# Reading an antibody interface on the ROS kinase

The binder covers a mostly helical patch of its target, where leucine and isoleucine side chains lie among acidic residues and short loops. The target is a sequence from Rhizoctonia solani annotated as proto-oncogene tyrosine-protein kinase ROS, possibly a single domain. Every structure and binding effect here is computed, not measured.

Target sequence: MDQSIRWAAPELLEGREAPTDKGDIYSLGMTILEVLTGSQPYAGIDALTALENIISGKLPERPEKYLPSGSKPADLLWSLLNDCWAYDPQQRPAAAKVQDKLGSLVAKFTQEFSAGV

Starting antibody Fv: VH: QVQLQQSGPELVRPGVSVKISCKGSGYIITTSAMHWVKQSHAESLEWIGVIFQRYGMMNYNQKFKDKATMTVDISSSTAYLELARLTSEDSAIYYCARRPPYPDEVSYWGQGTLVTVSS VL: DIVMTQTPKFLLVSAGDKVTITCKASQSIGRDVTWYQQKPGQSPKLLIYYASNRAAGVPDRFTGSGYGTDFTFTISTVQAEDLAVYFCQQDFSSPYTFGGGTKVEIK

Structure prediction before any mutation:
């Protein structure tokens, strides 16, 4: 289905590999991006161009409105998303590592709120 | 070794249609999109369109949407470009081209098909 | 449609000269520029993709640079076999338009 293409890892879209946990990590990164922005990955780009972008390794543009450059938590989250989108599935982090890094980012956000009280 | 082998030259009269073939070998044709390009002379390349048959997707340059029709036959690993109602302005070399999936970093082009529309 | 304005149209140079070719896009296209070489009687050959990445097997005398609207392709030390027409193409948005080409001749 066209609506699932934008979340899919390049090896799945090319038909090179069956679904794997490393493909799921790629899709998790795209889902996190969607939650942050409220928009599908590659918003405003037609489906075929988005498909060719994924297959060629062109990643989504950093959404500066939601992940401003120079914000340490935003920089860390953007770095984690780029790790999830590694073209080579073997270079993508394991699910446990992604969970640990997200948990650390949530803790930093909570700590900043507590400090402001 | 990826190869794109195109059909031979066409010498045709105005008003007829021609169908150019582009047979892919050394890869599975559904793993990437196929692009078509027109070369009217040495310094003129025009993008005609792209077809990604695995997903039933295609984009045409609007200039060619009433002139060109792209199809793919998966069973024969062959892409086709049909040019309708030919005029002298359609005389050109037509290329098929494939963008490889990363990390191959090599673009593959067919050898070109010369279409000559005589008066 | 995004217009790619390529200059110059023609260069006559000596072996060892530096060649510089520019493409200007009618809107920002990030780094979505590809450079092709087409030798006489041959199909186009990919040299540079994503503005600055050399394709496999392309000698390092060929370089590309740029971001946004202004893109440059350079041959640092041109050789006799570099006689060709060079094209830029944007792959940011359909239709994926080409520049007008630059014919490079070696004296």
């Amino acid at each position: 289905m066209d609506q699932s293409i934008r979340w899919a890892a390049p090896e799945l879209l090319e038909g090179r590999e069956a679904p794997t946990d490393k493909g799921d990590i790629y899709s998790l990164g795209m889902t996190i991006l969607e939650v942050l922005t409220g928009s599908q990955p590659y918003a405003g780009i037609d489906a075929l161009t988005a498909l060719e972008n994924i297959i060629s390794g062109k990643l989504p543009e950093r959404p500066e409105k939601y992940l401003p450059s120079g914000s340490k938590p935003a920089d860390l989250l953007w770095s984690l998303l780029n790790d999830c989108w590694a073209y080579d599935p073997q270079q993508r982090p394991a699910a446990a590592k992604v969970q640990d890094k997200l948990g650390s980012l949530v803790a930093k956000f909570t700590q900043e709120f507590s400090a402001g009280v | 070794q990826v190869q794109l082998q195109q059909s031979g030259p066409e010498l045709v009269r105005p008003g007829v249609s021609v169908k150019i073939s582009c047979k892919g070998s050394g890869y599975i044709i559904t793993t990437s999109a196929m692009h078509w390009v027109k070369q009217s002379h040495a310094e003129s390349l025009e993008w005609i369109g792209v077809i990604f048959q695995r997903y039933g997707m295609m984009n045409y340059n609007q200039k060619f949407k009433d002139k060109a029709t792209m199809t793919v036959d998966i069973s024969s690993s062959t892409a086709y470009l049909e040019l309708a109602r030919l005029t002298s302005e359609d005389s050109a070399i037509y290329y098929c081209a494939r963008r490889p999936p990363y990390p191959d970093e090599v673009s593959y082009w067919g050898q070109g098909t010369l279409v000559t529309v005589s008066s | 449609d995004i217009v790619m304005t390529q200059t110059p149209k023609f260069l006559l140079v000596s072996a060892g000269d530096k060649v510089t070719i520019t493409c200007k896009a009618s809107q920002s296209i990030g780094r979505d520029v590809t450079w092709y070489q087409q030798k006489p009687g041959q199909s186009p050959k990919l040299l540079i993709y994503y503005a600055s990445n050399r394709a496999a097997g392309v000698p390092d005398r060929f370089t590309g640079s740029g971001y946004g609207t202004d893109f440059t392709f350079t041959i640092s030390t041109v050789q006799a076999e570099d006689l060709a027409v060079y094209f830029c193409q944007q792959d940011f948005s359909s239709p994926y338009t080409f520049g007008g080409g630059t014919k490079v001749e070696i004296k």

HC and LC mark the binder's heavy and light chains, each numbered sequentially, and residues without a chain label belong to the target. Each design is made from, and compared with, the reference: the best design so far.

## Design 1: HC Y102→W

HC Y102, in CDR-H3, rests against target Y87 and hydrogen-bonds to it through its own backbone. Does tryptophan here reduce affinity?

Prediction: Yes, affinity seems to decrease. The larger ring lies against S56, G57 and K58, with a backbone hydrogen bond to S56, and HC R54 picks up E14. These gains may not repay the loss of Y87, though the contacts leave the cause uncertain.

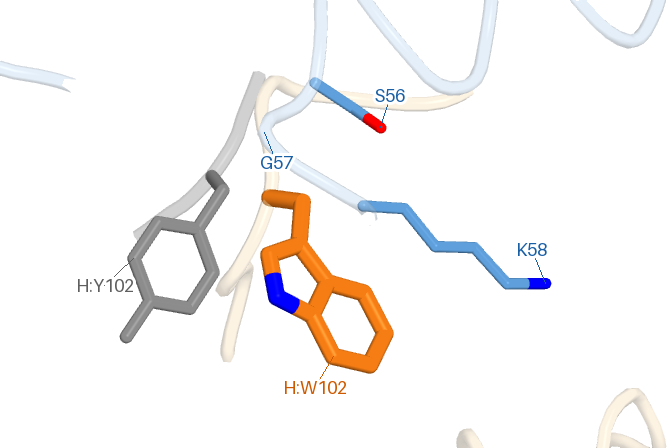
HC Y102→W near target S56, G57 and K58, with the old binder laid onto the new pose, the old side chain gray, the new one orange and target residues blue. Dashes in these pictures mark polar contacts in a single prediction; a bond that most other predictions lack is treated as absent in the text.

## Design 2: HC Y55→K / HC M58→V

In CDR-H2, HC Y55 sits against I5, L13 and L51 and hydrogen-bonds to the L13 backbone, while HC M58 only grazes L48. Would you regret ordering this pair?

Prediction: Probably; binding gets far worse, and no reliable pose emerges. A flexible, charged lysine is likely a poor substitute for a ring among hydrophobic residues, although the valine may contribute.

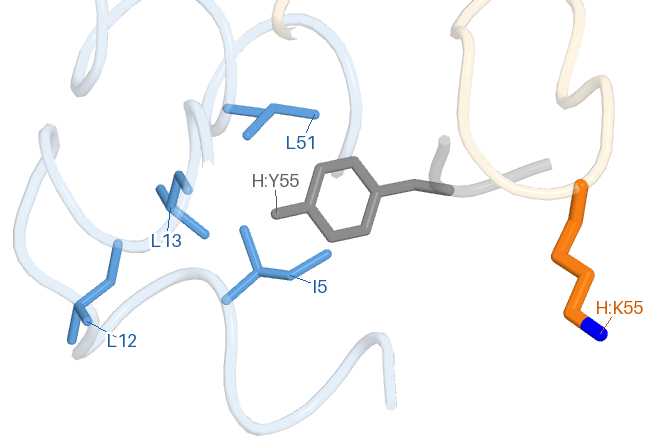
HC Y55→K laid onto the earlier design's pose, with target I5, L12, L13 and L51.

## Design 3: HC F52→Y / HC P103→A

HC F52, in CDR-H2, presses on L51 and I55. HC P103, in CDR-H3, has no lasting target contact. What affinity change is expected?

Prediction: A large decrease, with no dependable placement of the binder. Tyrosine's hydroxyl may be hard to bury against these aliphatic side chains, but the two effects cannot be separated.

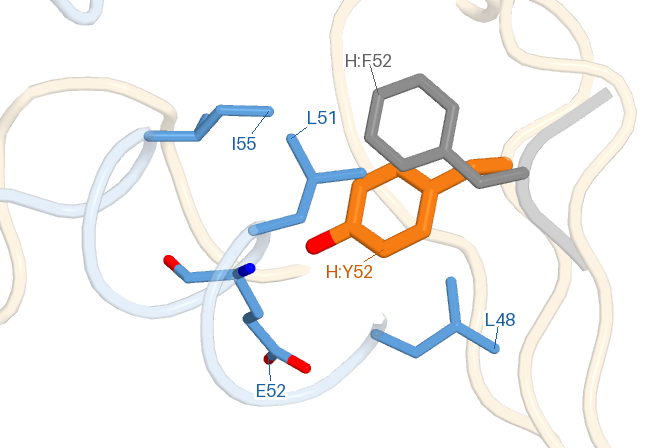
HC F52→Y with target L48, L51, E52 and I55.

## Design 4: HC F52→H / LC Y96→F

HC F52 covers L51 and I55, and LC Y96, in CDR-L3, hydrogen-bonds to T49. Do these swaps reduce affinity?

Prediction: Yes, affinity seems to fall sharply, and the pose is again unresolved. Histidine brings polarity to a greasy spot, while phenylalanine lacks the hydroxyl to bond with T49. Either could be responsible.

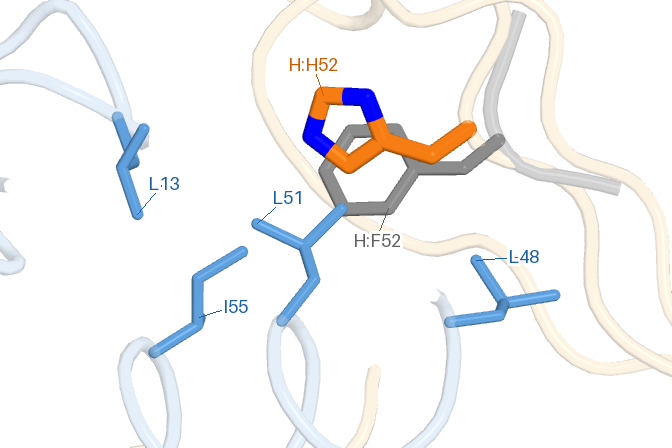
HC F52→H with target L13, L48, L51 and I55.

## Design 5: HC F52→D / HC P101→D

Aspartate replaces both HC F52, the partner of L51 and I55, and HC P101, which brushes E14, I55 and Y87. Is this an order you would regret?

Prediction: Probably; binding is much worse, with no trustworthy pose. Burying a carboxylate is costly, and E14 may repel the second one. All three HC F52 replacements point toward a need for a nonpolar side chain, though each comes with another swap.

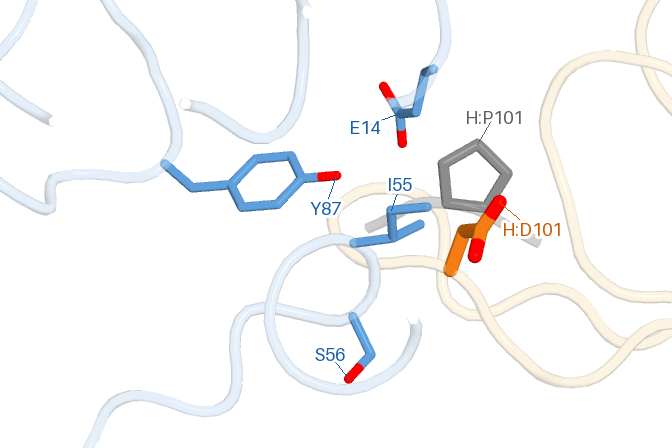
HC P101→D laid onto the earlier design's pose, with target E14, I55, S56 and Y87.

## Design 6: HC P103→R

The reference is still the starting antibody, whose HC P103 makes no consistent target contact. How is affinity expected to change with arginine?

Prediction: It increases, and this design becomes the reference. The arginine finds no stable partner either, but HC Y102 gains contact with G57 and LC F92 with I45. The benefit may be indirect, through loop shape or attraction to a generally acidic surface.

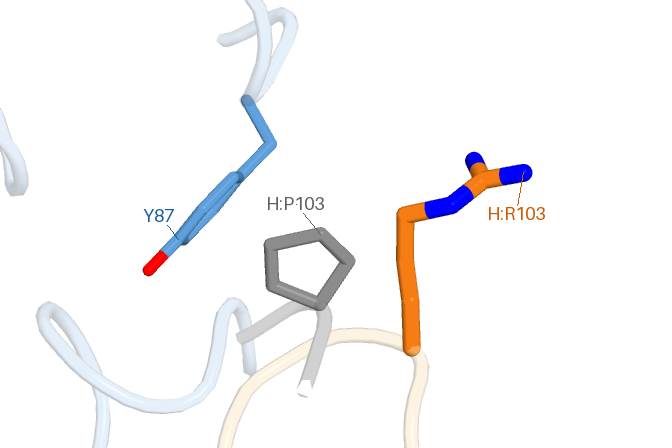
HC P103→R with target Y87.

## Design 7: HC S32→R / LC S93→T

HC S32, in CDR-H1, has no regular partner, and LC S93, in CDR-L3, barely reaches D46 and T49. Does this pair reduce affinity?

Prediction: No, affinity seems to increase, and both swaps join the reference. HC R32 forms a salt bridge with E14, and LC T93 hydrogen-bonds to the side chain and backbone of D46. HC F52 adds L48, while HC R54 moves its backbone partner from L13 to E14. Engaging acids on both sides of the hydrophobic patch plausibly helps, though neither swap is tested alone.

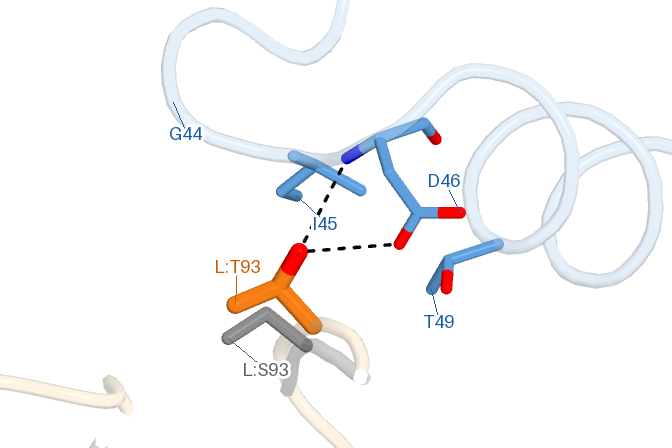
LC S93→T with target G44, I45, D46 and T49.

## Design 8: HC N59→K / LC T93→R

HC N59, in CDR-H2, hydrogen-bonds to D46 and leans on L48. LC T93 holds D46 by side chain and backbone. Would you regret ordering two positive charges here?

Prediction: Probably; binding gets worse. HC K59 hardly meets D46 or L48, and LC R93 bonds to the G44 backbone instead. Among other shifts, HC F52 loses L48 and HC R99 loses a salt bridge with E52. Short polar groups apparently fit around D46 better than long cations.

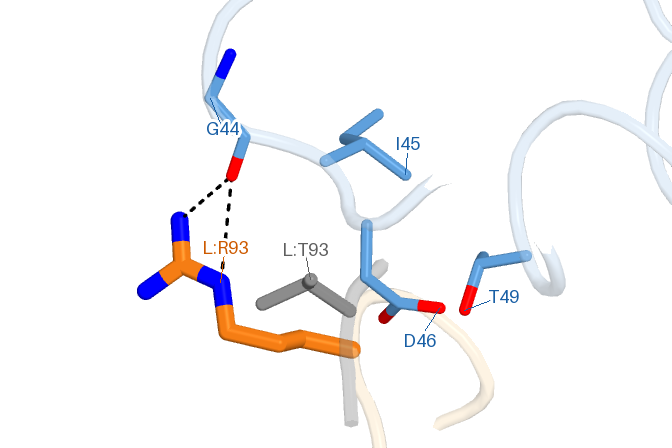
LC T93→R with target G44, I45, D46 and T49.

## Design 9: HC N59→Y / LC S94→R

HC N59 contacts D46 and L48, while LC S94 hydrogen-bonds to D46 through both backbone and side chain. What is the expected affinity change?

Prediction: A large decrease. HC Y59 keeps only L48, and LC R94 forms a salt bridge with D46. HC F52 also loses L48, and HC R103 loses a contact with S56. One ion pair seems unable to replace the close hydrogen-bond network, and the added bulk may disturb nearby packing.

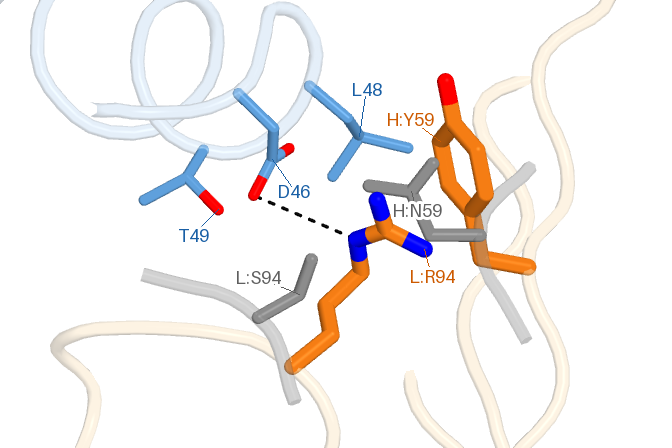
LC S94→R and HC N59→Y with target D46, L48 and T49.

## Design 10: LC G30→S

LC G30, in CDR-L1, has no persistent contact with the target. Does serine reduce affinity?

Prediction: No, affinity seems steady, and the reference stays. The serine just skims E61, probably too lightly to matter.

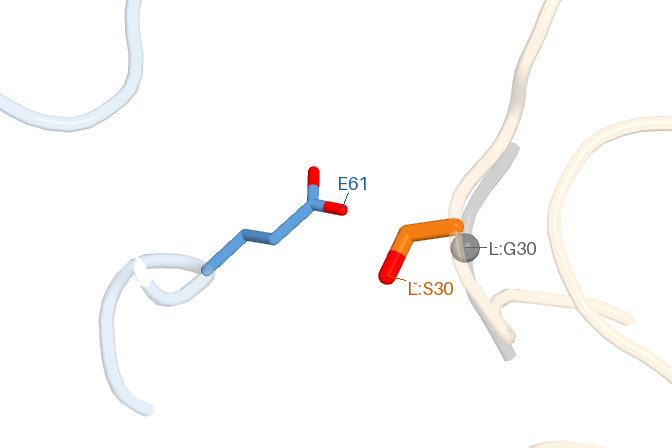
LC G30→S with target E61.

## Design 11: HC A33→G / LC Y96→K

HC A33, in CDR-H1, lies against E52. LC Y96 touches T49 and hydrogen-bonds to it. Is this pair one to regret ordering?

Prediction: No, it improves binding and becomes the reference. LC K96 preserves both interactions with T49, while HC G33 scarcely touches E52. HC R32 gains I55 and HC R54 packs against E14, although HC R99 loses its salt bridge with E52. Lysine may suit the acidic neighborhood and glycine may make room, but the contacts do not settle which helps.

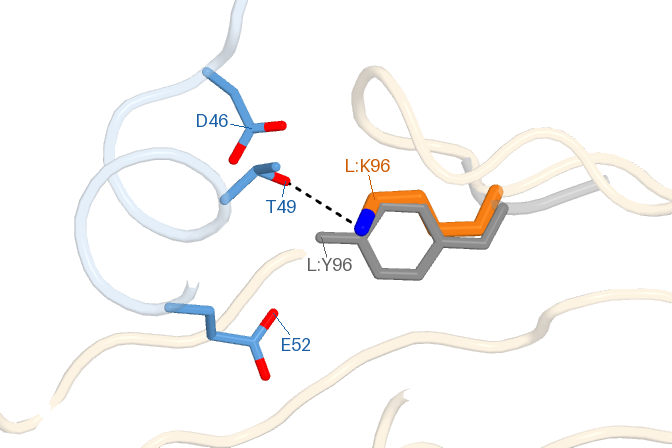
LC Y96→K with target D46, T49 and E52.

## Design 12: LC S94→Y

LC S94 grips D46 with backbone and side-chain hydrogen bonds. What affinity change is expected from tyrosine?

Prediction: A decrease. The ring spreads over D46, L48 and T49 and hydrogen-bonds to E52, but the serine's bonds disappear, and HC N59 loses both D46 and L48. As with arginine at this position, a large side chain seems to disrupt the network around D46.

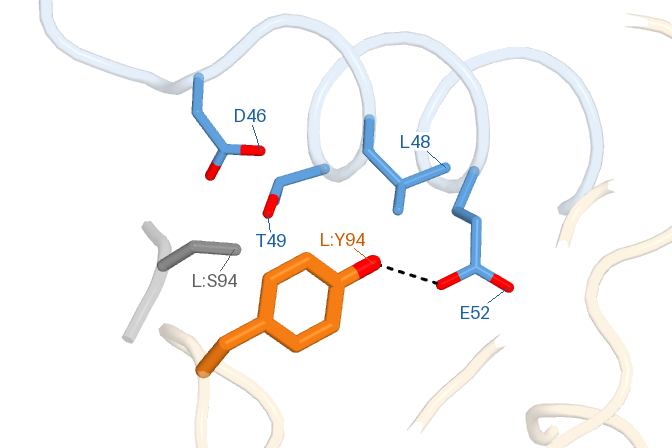
LC S94→Y with target D46, L48, T49 and E52.

## Design 13: HC R99→Q / LC G30→D

HC R99, in CDR-H3, touches E52 and hydrogen-bonds to N53, but sits near the similarly charged K58. LC G30 grazes E61. Do these swaps reduce affinity?

Prediction: No, affinity seems steady, and neither is kept. HC Q99 avoids the repulsion but gives up N53 and most contact with E52. LC D30 touches E61, bringing two negative charges together. Gains and losses may cancel.

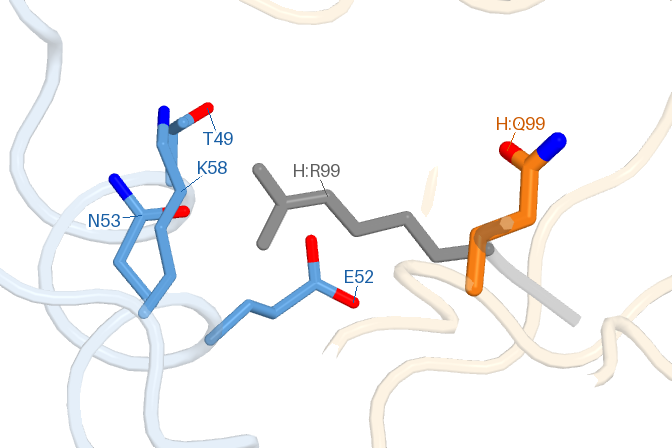
HC R99→Q with target T49, E52, N53 and K58.

## Design 14: HC Y55→H

In the reference, HC Y55 lies against L13 and L51 and hydrogen-bonds to the L13 backbone. Would you regret ordering histidine?

Prediction: Not really; binding is about the same, so tyrosine stays. Histidine reproduces all these contacts, suggesting that the site accepts different rings able to donate a hydrogen bond.

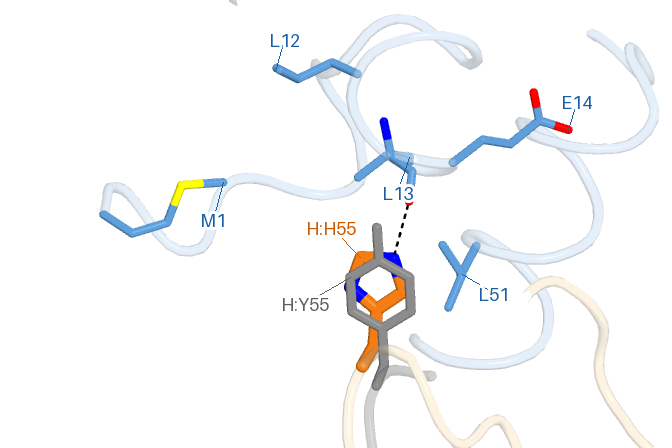
HC Y55→H with target M1, L12, L13, E14 and L51.

## Design 15: HC R32→K / LC Y50→N

HC R32 pairs with E14 and touches I55. LC Y50, in CDR-L2, rests on K58 and hydrogen-bonds to E61. What is the expected affinity change?

Prediction: None to speak of, and the reference stands. HC K32 keeps the salt bridge but loses I55, while LC N50 drops E61 and barely meets K58. The lost contacts appear to be secondary.

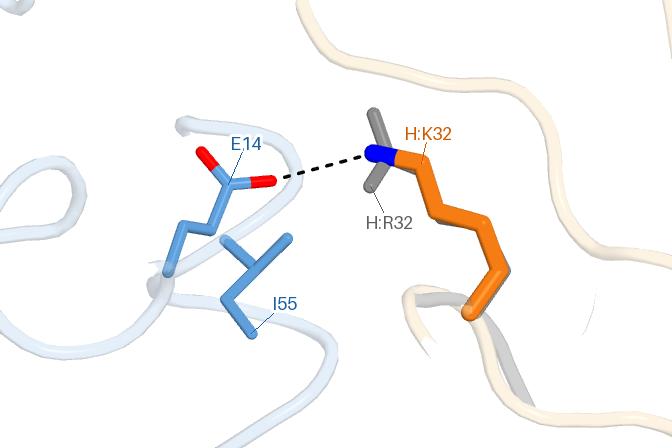
HC R32→K with target E14 and I55.

## The resulting antibody

Design 11 is the best overall, carrying HC S32→R / HC A33→G / HC P103→R / LC S93→T / LC Y96→K. It is predicted to bind far better than the start, with a confidently modelled interface.

Final sequences: VH: QVQLQQSGPELVRPGVSVKISCKGSGYIITTRGMHWVKQSHAESLEWIGVIFQRYGMMNYNQKFKDKATMTVDISSSTAYLELARLTSEDSAIYYCARRPPYRDEVSYWGQGTLVTVSS VL: DIVMTQTPKFLLVSAGDKVTITCKASQSIGRDVTWYQQKPGQSPKLLIYYASNRAAGVPDRFTGSGYGTDFTFTISTVQAEDLAVYFCQQDFTSPKTFGGGTKVEIK

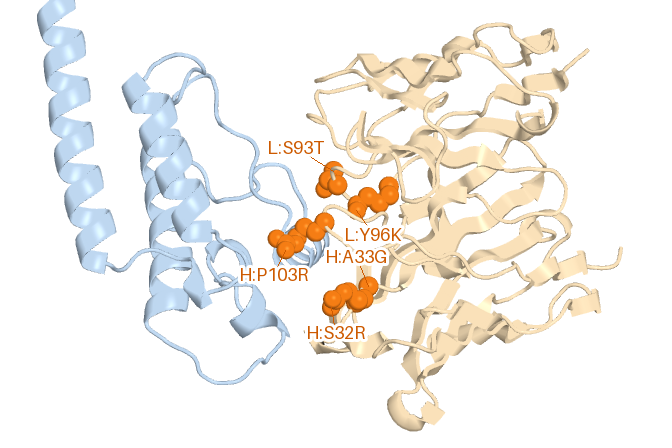
The whole final complex, with the target pale blue, the binder pale orange and side chains that differ from the start as orange spheres.

## What this target wants

The predictions favor a hydrophobic center, with HC F52 against L48, L51 and I55, supported by HC V50 and HC M57. Beside it, HC position 55 suits tyrosine or histidine, a ring that can bond to the L13 backbone.

Around D46, they favor the short polar side chains of HC N59, LC T93 and LC S94. Positive residues do well elsewhere: arginine or lysine at HC position 32 facing E14, lysine at LC position 96 bonding to T49 (tested only alongside HC G33), and arginine at HC position 103, which in the final model lies against S56, G57 and Y87. HC H35 bonds to E52, and LC R31 and LC D32 pair with E61 and K58, though these three are untested.

The swaps the predictions argue against are polar replacements for HC F52 and lysine at HC position 55, each seen only in pairs, along with tryptophan at HC position 102 and long or bulky side chains crowding D46, even positively charged ones.